The site on this PIN domain-containing protein from the Parcubacteria group posed a mixed chemical problem. Its helices and loops set aromatic and aliphatic side chains beside charged ones, so a nanobody had to cover nonpolar surface without stranding polar groups away from water. All structures and outcomes described here were computed, and remain plausible predictions that no experiment has checked.

Target: MSYLLDSNILIDFLNGHKETYAWVADQRKAGSILKISFVSRIEVLSLSELKDSQIKQIEDFLNTFDMNPFVSLDILGTAAALRRKKLLTLGDATIAATAIVGRMTLVTNDKKMLKVAKELVPVLSV

Starting nanobody: QVQLQESGGGLVQAGGSLRLSCAASGSVSSISASGWYRQAPGKQREFVAISGILRTEYAGSVKGRFTISRDNAKNTVYLQMNSLEPEDTAVYYCNVGVGSNNYWGQGTQVTVSA

The predicted pose of the binder on its target:
């Protein structure tokens, strides 16, 4: 099973949220493929007031997920199509497009993302 | 591969304190998160504390009494337990996220007598 984790899931993990921690641990034990978009890497590392030691720890954490630093034309086109509907921000549209093109389950606790993406790709909240 | 060994459990009277240690050995790289869970006889394993990179969360029943901490030089996670109550009696397990894996210790018994 392949999952694409939205930024809020990664942030919840970093904040020690028990449900998110347990879910990630269970998926890794099961051998699930956990992926992130480059958008999520930017958003997580953009948190205000991070200390240098925290940045290093977060980078190490993010590096444990699969992430292609190069974005395919299919993802760009799909994100643009979602943007034309004016329902999602550029970041959210790019994350959703990554899940759609990659045929992954999108994992998010954002209610807007759940509502919009469920019509296009499997979605899961934690 | 990482192995975890808990220690520091034992018998203590109510109101007392214990410090649990969880020493990680093997191929220990960057620890992404660490936590403590406990399981009383006949009950499900329950969350005690998780230390994430940004924040730590505690179960409501232990908040203010228990403190999780870590010594990165020793690859050891600690749980300081103060003001212990008989209801804290359980086997305590540590869980540590290293790389793409999570590891469990074998557990250490904590018994709090009235």
């Amino acid at each position: 099973m392949s999952y694409l984790l939205d930024s809020n899931i990664l942030i919840d993990f970093l904040n020690g949220h028990k449900e998110t921690y347990a879910w990630v641990a269970d998926q890794r034990k099961a051998g699930s493929i956990l992926k992130i978009s480059f958008v999520s890497r930017i958003e997580v590392l953009s948190l205000s007031e991070l200390k240098d030691s925290q940045i290093k720890q977060i980078e190490d954490f993010l590096n444990t997920f699969d992430m292609n630093p190069f974005v395919s034309l299919d993802i760009l086109g799909t994100a643009a199509a979602l943007r034309r509907k004016k329902l999602l921000t550029l970041g959210d549209a790019t994350i959703a497009a990554t899940a759609i093109v990659g045929r992954m389950t999108l994992v998010t606790n954002d209610k807007k993302m759940l509502k919009v993406a469920k019509e296009l790709v499997p979605v899961l909240s934690v | 591969q990482v192995q975890l060994q808990e220690s520091g459990g034992g018998l203590v009277q109510a109101g007392g304190s214990l410090r649990l240690s969880c020493a990680a050995s093997g191929s220990v790289s960057s620890i992404s998160a660490s936590g403590w869970y406990r399981q009383a006889p006949g009950k499900q394993r329950e969350f005690v504390a998780i230390s994430g990179i940004l924040r730590t969360e505690y179960a409501g029943s232990v908040k203010g009494r228990f403190t999780i901490s870590r010594d990165n030089a020793k690859n050891t996670v600690y749980l300081q337990m103060n003001s212990l109550e008989p209801e804290d009696t359980a086997v305590y397990y540590c869980n540590v996220g290293v790389g793409s894996n999570n590891y469990w210790g074998q557990g250490t018994q904590v018994t709090v007598s009235a």

Residues are numbered sequentially along each chain, not by an antibody convention. Each round mutated the template, meaning the best binder so far.

## Round 1: E57H

In the binder's CDR2, E57 lay against target G16 and H17 and hydrogen-bonded to the K18 backbone. Under E57H, the interaction was predicted to be disfavoured, and the template stayed. Histidine still touched G16 but bonded to the target's N15 backbone instead, while binder L54 gained contact with N15. These probably did not repay the loss at H17 and K18.

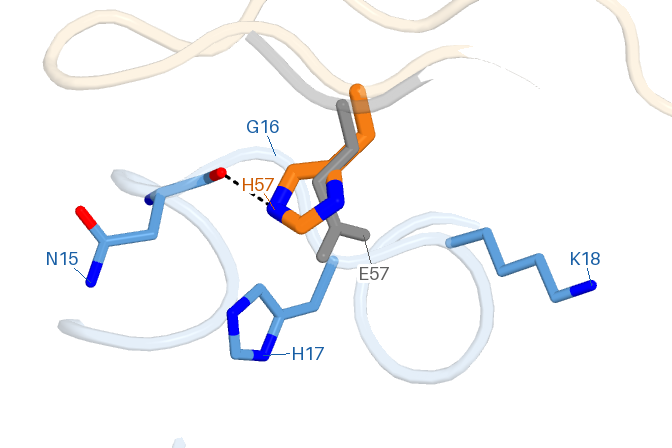
E57H, with the old side chain in gray, the new one in orange and target N15, G16, H17 and K18 in blue. In every panel, a dashed line is a polar contact in that particular model; some don't hold up in repeat predictions, and the text doesn't count them.

## Round 2: S30K

S30 in CDR1 touched and hydrogen-bonded to target D60. Relative to the template, S30K was predicted to bind far worse, and it was dropped. The variant could not be placed reliably. Lysine might seem a natural partner for aspartate, but the spacing may have suited only a short side chain.

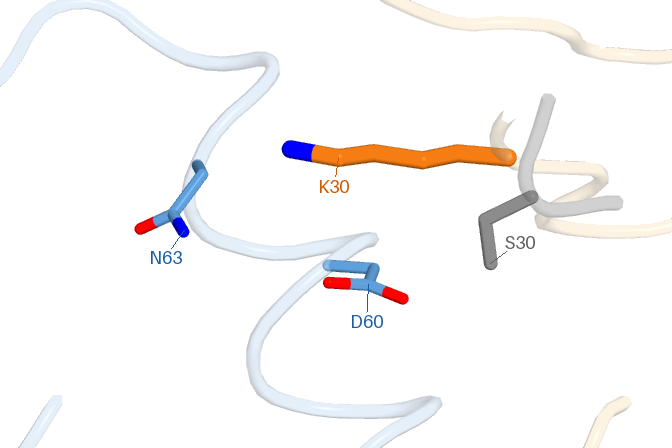
S30K beside target D60 and N63.

## Round 3: S32Y, I50A, N102W

Binder S32 touched target F61, and binder I50 lay against G16, K18 and Y21. In CDR3, N102 hydrogen-bonded to target Y21 and touched A25. Applied to this binder, the three mutations were predicted to be about neutral, and none was kept.

Y32 met target F13, F61 and T64 and hydrogen-bonded to R28, while W102 covered target F13, Y21, A25 and R28. The binder backbone at 34 and 35 bonded to Y21. However, A50 reached only Y21, and the hydrogen bonds from binder N102 and S30 disappeared. Gains and losses may have cancelled.

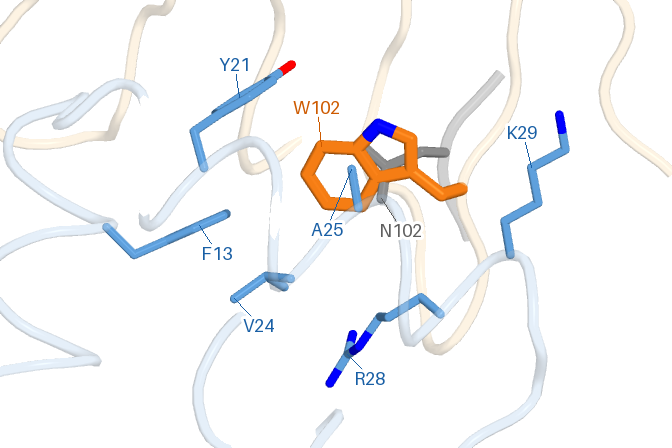
N102W among target F13, Y21, A25 and R28.

## Round 4: S100N

S100 in CDR3 hydrogen-bonded to the backbone of target T64. Once S100N was introduced, the modelled interaction weakened sharply, so serine stayed. Asparagine only grazed target R28 and T64, and contacts with F61, Q54 and G16 were lost elsewhere. Giving up the backbone bond without a replacement probably loosened the wider interface.

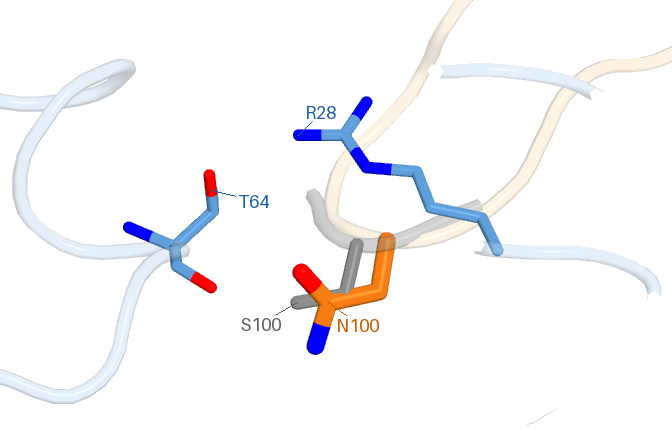
S100N beside target R28 and T64.

## Round 5: S34R, I53H, E57D

Binder S34 scarcely reached target Y21. Binder I53 shared a backbone hydrogen bond with target L14 and nestled among L14, Q54, Q57 and I58, while binder E57 held the target's G16 to K18 stretch. The predicted effect of the three mutations, judged against the template, was a large reduction in binding, and all were discarded. No dependable pose emerged. A polar ring replacing isoleucine, or crowding by arginine, could have been responsible, but the effects could not be separated.

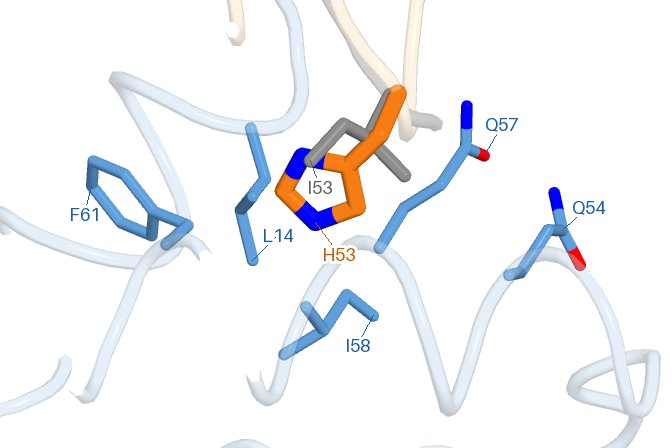
I53H laid onto the template's pose, with target L14, Q54, Q57, I58 and F61.

## Round 6: S34A

S34 in CDR1 made only glancing contact with target Y21. Applied to the template, S34A favoured predicted binding and was carried forward. Alanine had no persistent target contact, although binder S32 now reached target F13. The contacts explained little, and removing the hydroxyl may simply have helped CDR1 settle.

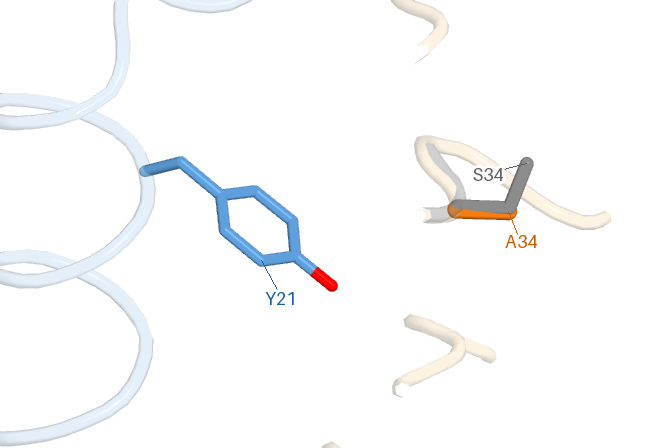
S34A near target Y21.

## Round 7: L54H

L54 in CDR2 rested on target L14, and their backbones were hydrogen-bonded. Under L54H, the interaction was predicted to be strongly disfavoured, so leucine stayed. The binder had no trustworthy placement. Polar histidine was plausibly a poor match for the target's aliphatic side chain.

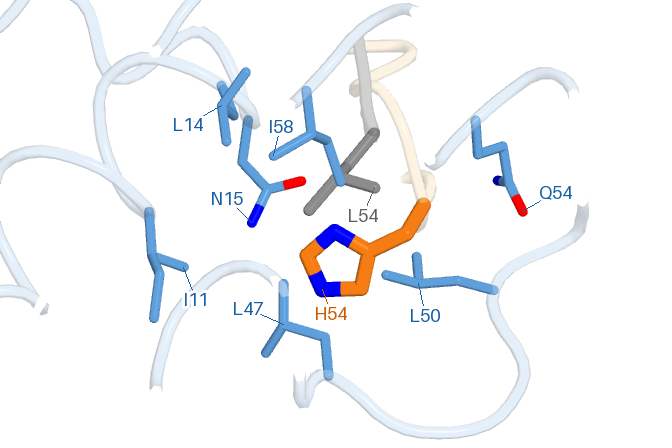
L54H with target L14, N15, L47, L50 and I58.

## Round 8: L54V

L54V shortened the same binder side chain beside target L14. Relative to the template, it was expected to bind far worse and was set aside. Its pose was too uncertain to assign contacts. Valine is nonpolar too, which suggested that leucine's reach or branching also mattered.

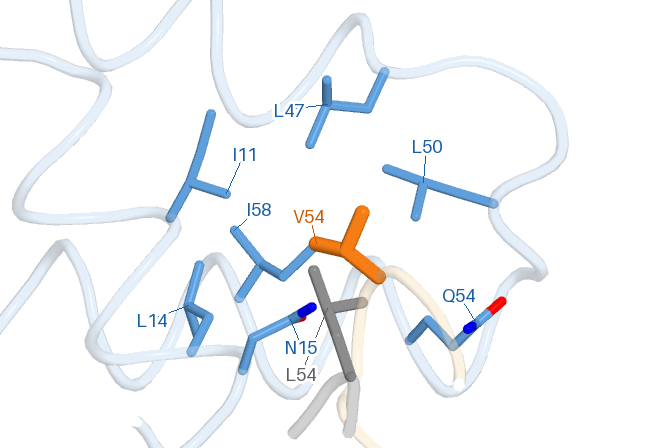
L54V with target I11, L14, L47, L50 and I58.

## Round 9: L54F

L54F replaced the leucine lying against target L14 with an aromatic residue. Applied to this binder, it was predicted to be highly detrimental, and the template was unchanged. Again no bound arrangement was convincing. A rigid, flat ring may have fitted less easily than leucine.

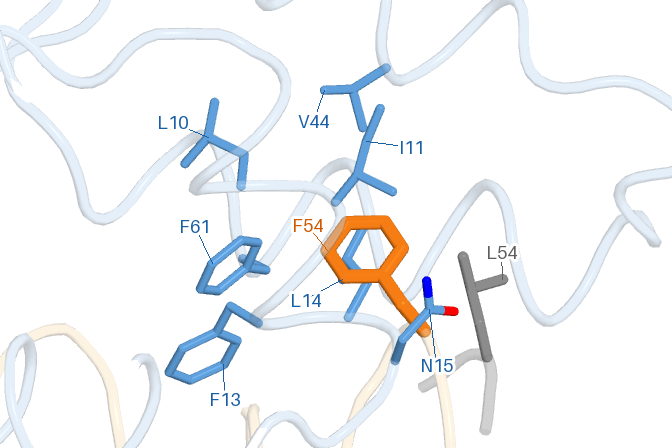
L54F laid onto the template's pose, with target L10, I11, F13, L14 and N15.

## Round 10: S100R

In the current template, S100 touched target R28 and bonded to the T64 backbone. Once S100R was introduced, the computed interaction strengthened, and the mutation joined S34A in the template. Arginine kept both contacts, lay along T64 and formed a salt bridge with target D66. Unlike asparagine, it preserved the backbone bond while reaching a complementary charge, which probably explained the gain.

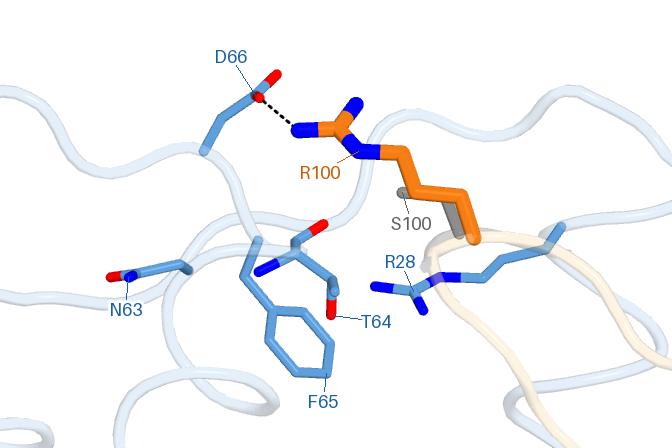
S100R with target R28, T64 and D66.

## Round 11: S32W, E57S, N102W

Binder S32 touched target F13 and F61, and binder N102 engaged Y21 and A25. Binder E57 touched target G16 and bonded to the K18 backbone, but sat near the like charge of E19. Judged against the template, the predicted effect of the three mutations was a reduction in binding, and none was retained.

W32 covered target F13, F61 and T64, W102 covered F13, Y21 and A25, and S57 bonded to the G16 backbone. Binder A34, G35 and Y37 picked up contacts with target Y21, but the CDR3 backbone lost its bonds from G97 to Y21 and from G99 to R28. The bulky rings may have displaced that loop, although no mutation was isolated.

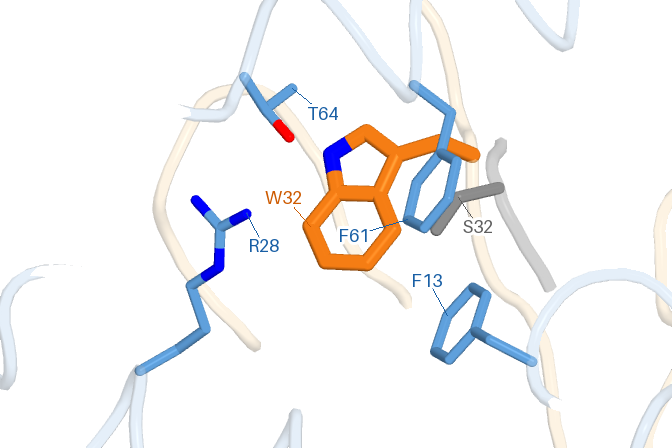
S32W among target F13, R28, F61 and T64.

## Round 12: L54V

L54V was tried on the template now carrying R100, where L54 still lay against target L14. Here it strongly disfavoured predicted binding and was dropped. Valine kept the L14 contact and backbone bond. Elsewhere, contacts with target Y21 and F61 appeared, while binder S30, S32 and I50 lost their packing against D60, F13 and K18, respectively. The shorter side chain may have shifted how the whole binder sat.

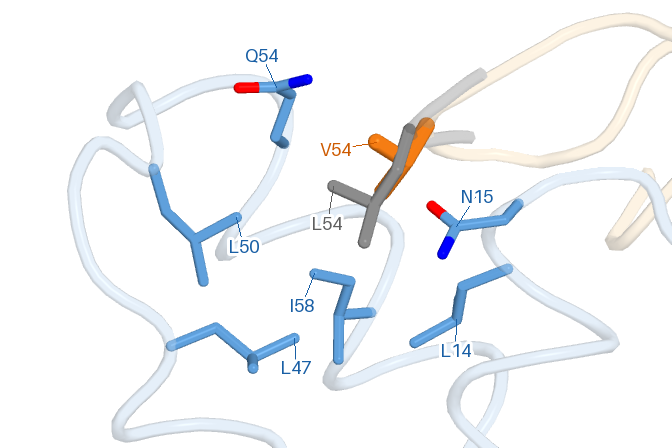
L54V with target L14, N15, L47, L50 and I58.

## Round 13: I53N

Binder I53 sat among target L14, Q54, Q57 and I58, its backbone bonded to that of L14. Under I53N, the modelled interaction was heavily disfavoured, and isoleucine stayed. No reliable pose was found. Asparagine is similar in size, so the loss of nonpolar character was the likely cause.

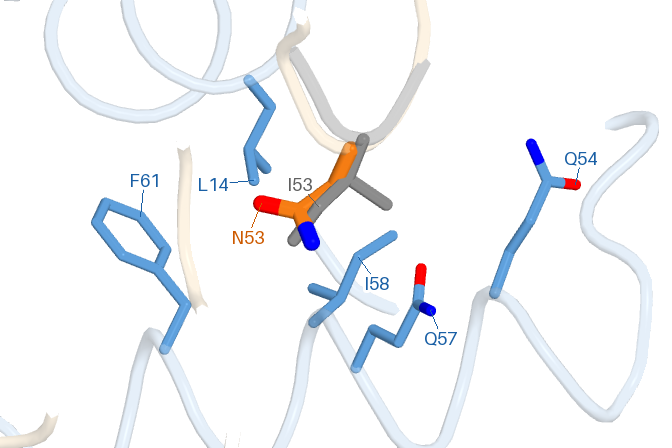
I53N with target L14, Q54, Q57, I58 and F61.

## Round 14: A33G, G35V, E57S

In CDR1, A33 touched target F13 and Y21, while G35 had no lasting contact. Binder E57 still engaged target G16 and K18, close to E19. Relative to the template, the triple mutant was predicted to bind better, and it became the new template.

The G33 backbone hydrogen-bonded to target Y21, V35 leaned on the same tyrosine, and S57 bonded to the target's G16 backbone. CDR2 gave up contacts with target K18 and Q54, along with the backbone bond from its R55 to L14. A closer fit around Y21 and relief of repulsion from E19 may both have helped, but no single mutation could be credited.

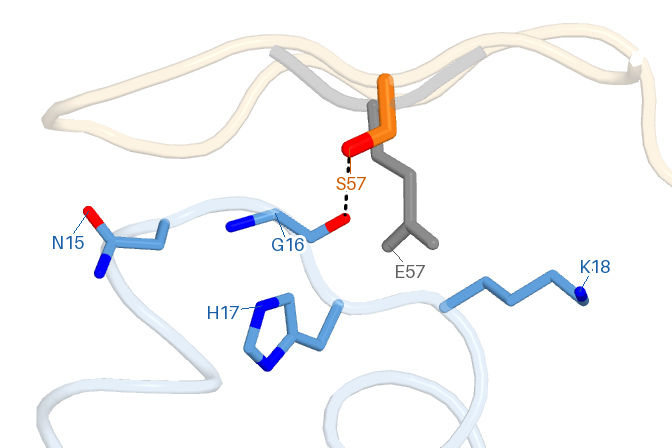
E57S beside target N15, G16, H17 and K18.

## Round 15: L54Y

Binder L54 still touched target L14 and bonded to its backbone. Applied to this binder, L54Y was predicted to be detrimental, and it was not kept. Tyrosine preserved both interactions and reached target L50, and binder R55 regained its backbone bond to L14. These contacts did not explain the decline, though accommodating the ring may have carried a cost.

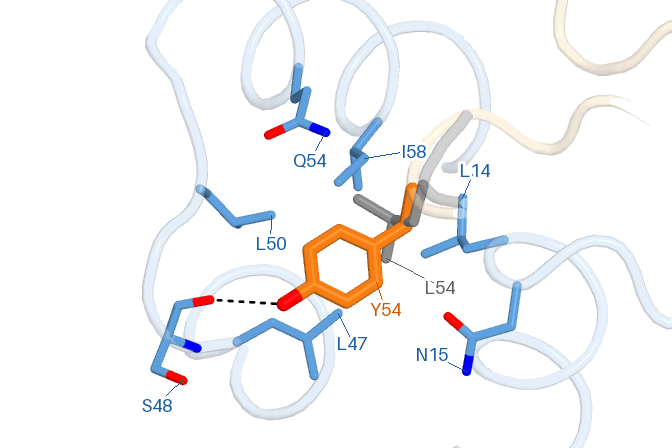
L54Y with target L14, N15, L47 and L50.

## Round 16: G99E

G99 in CDR3 hydrogen-bonded through its backbone to target R28. Once G99E was introduced, the predicted interaction persisted essentially unaltered, and the template kept glycine. Glutamate made the same bond and no salt bridge, so its side chain probably added little.

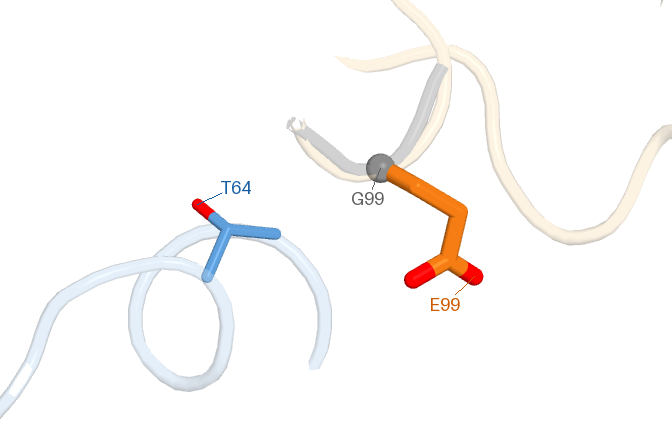
G99E near target T64.

## The resulting design

The best design came from round 14 and carried A33G, S34A, G35V, E57S and S100R. It was predicted to bind far better than the starting nanobody, with a confidently modelled interface.

Final nanobody: QVQLQESGGGLVQAGGSLRLSCAASGSVSSISGAVWYRQAPGKQREFVAISGILRTSYAGSVKGRFTISRDNAKNTVYLQMNSLEPEDTAVYYCNVGVGRNNYWGQGTQVTVSA

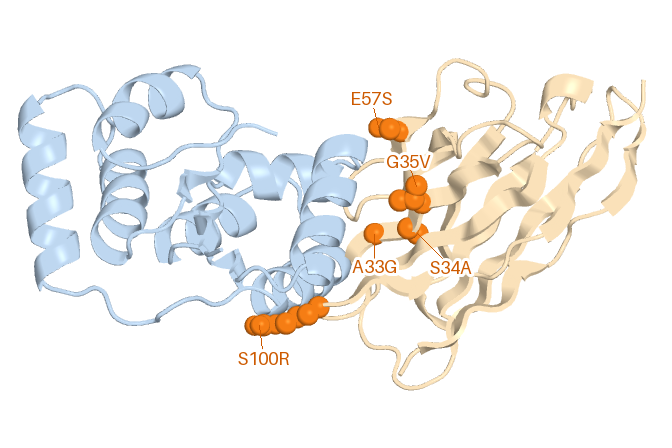
The final complex, with the target in pale blue, the binder in pale orange and side chains that differ from the start as orange spheres.

## What this target wants

The predictions favoured aliphatic I53 and L54 in the binder, pressed against target L14 and bonded to its backbone. Around target Y21, they favoured small binder residues at 33 and 34 and valine at 35, with N95 and N102 supplying hydrogen bonds. Support for G33, V35 and an uncharged S57 near target E19 came only as a set. At the acidic positions, the preferred binder partners were short S30 for target D60 and long, positive R100 for target D66, with the bond to the T64 backbone intact.

The predictions argued against a polar residue at binder position 53, every tested substitute for L54, lysine at 30, histidine at 57 and asparagine at 100. Combinations with large aromatics at 32 and 102 added contacts without improving predicted binding.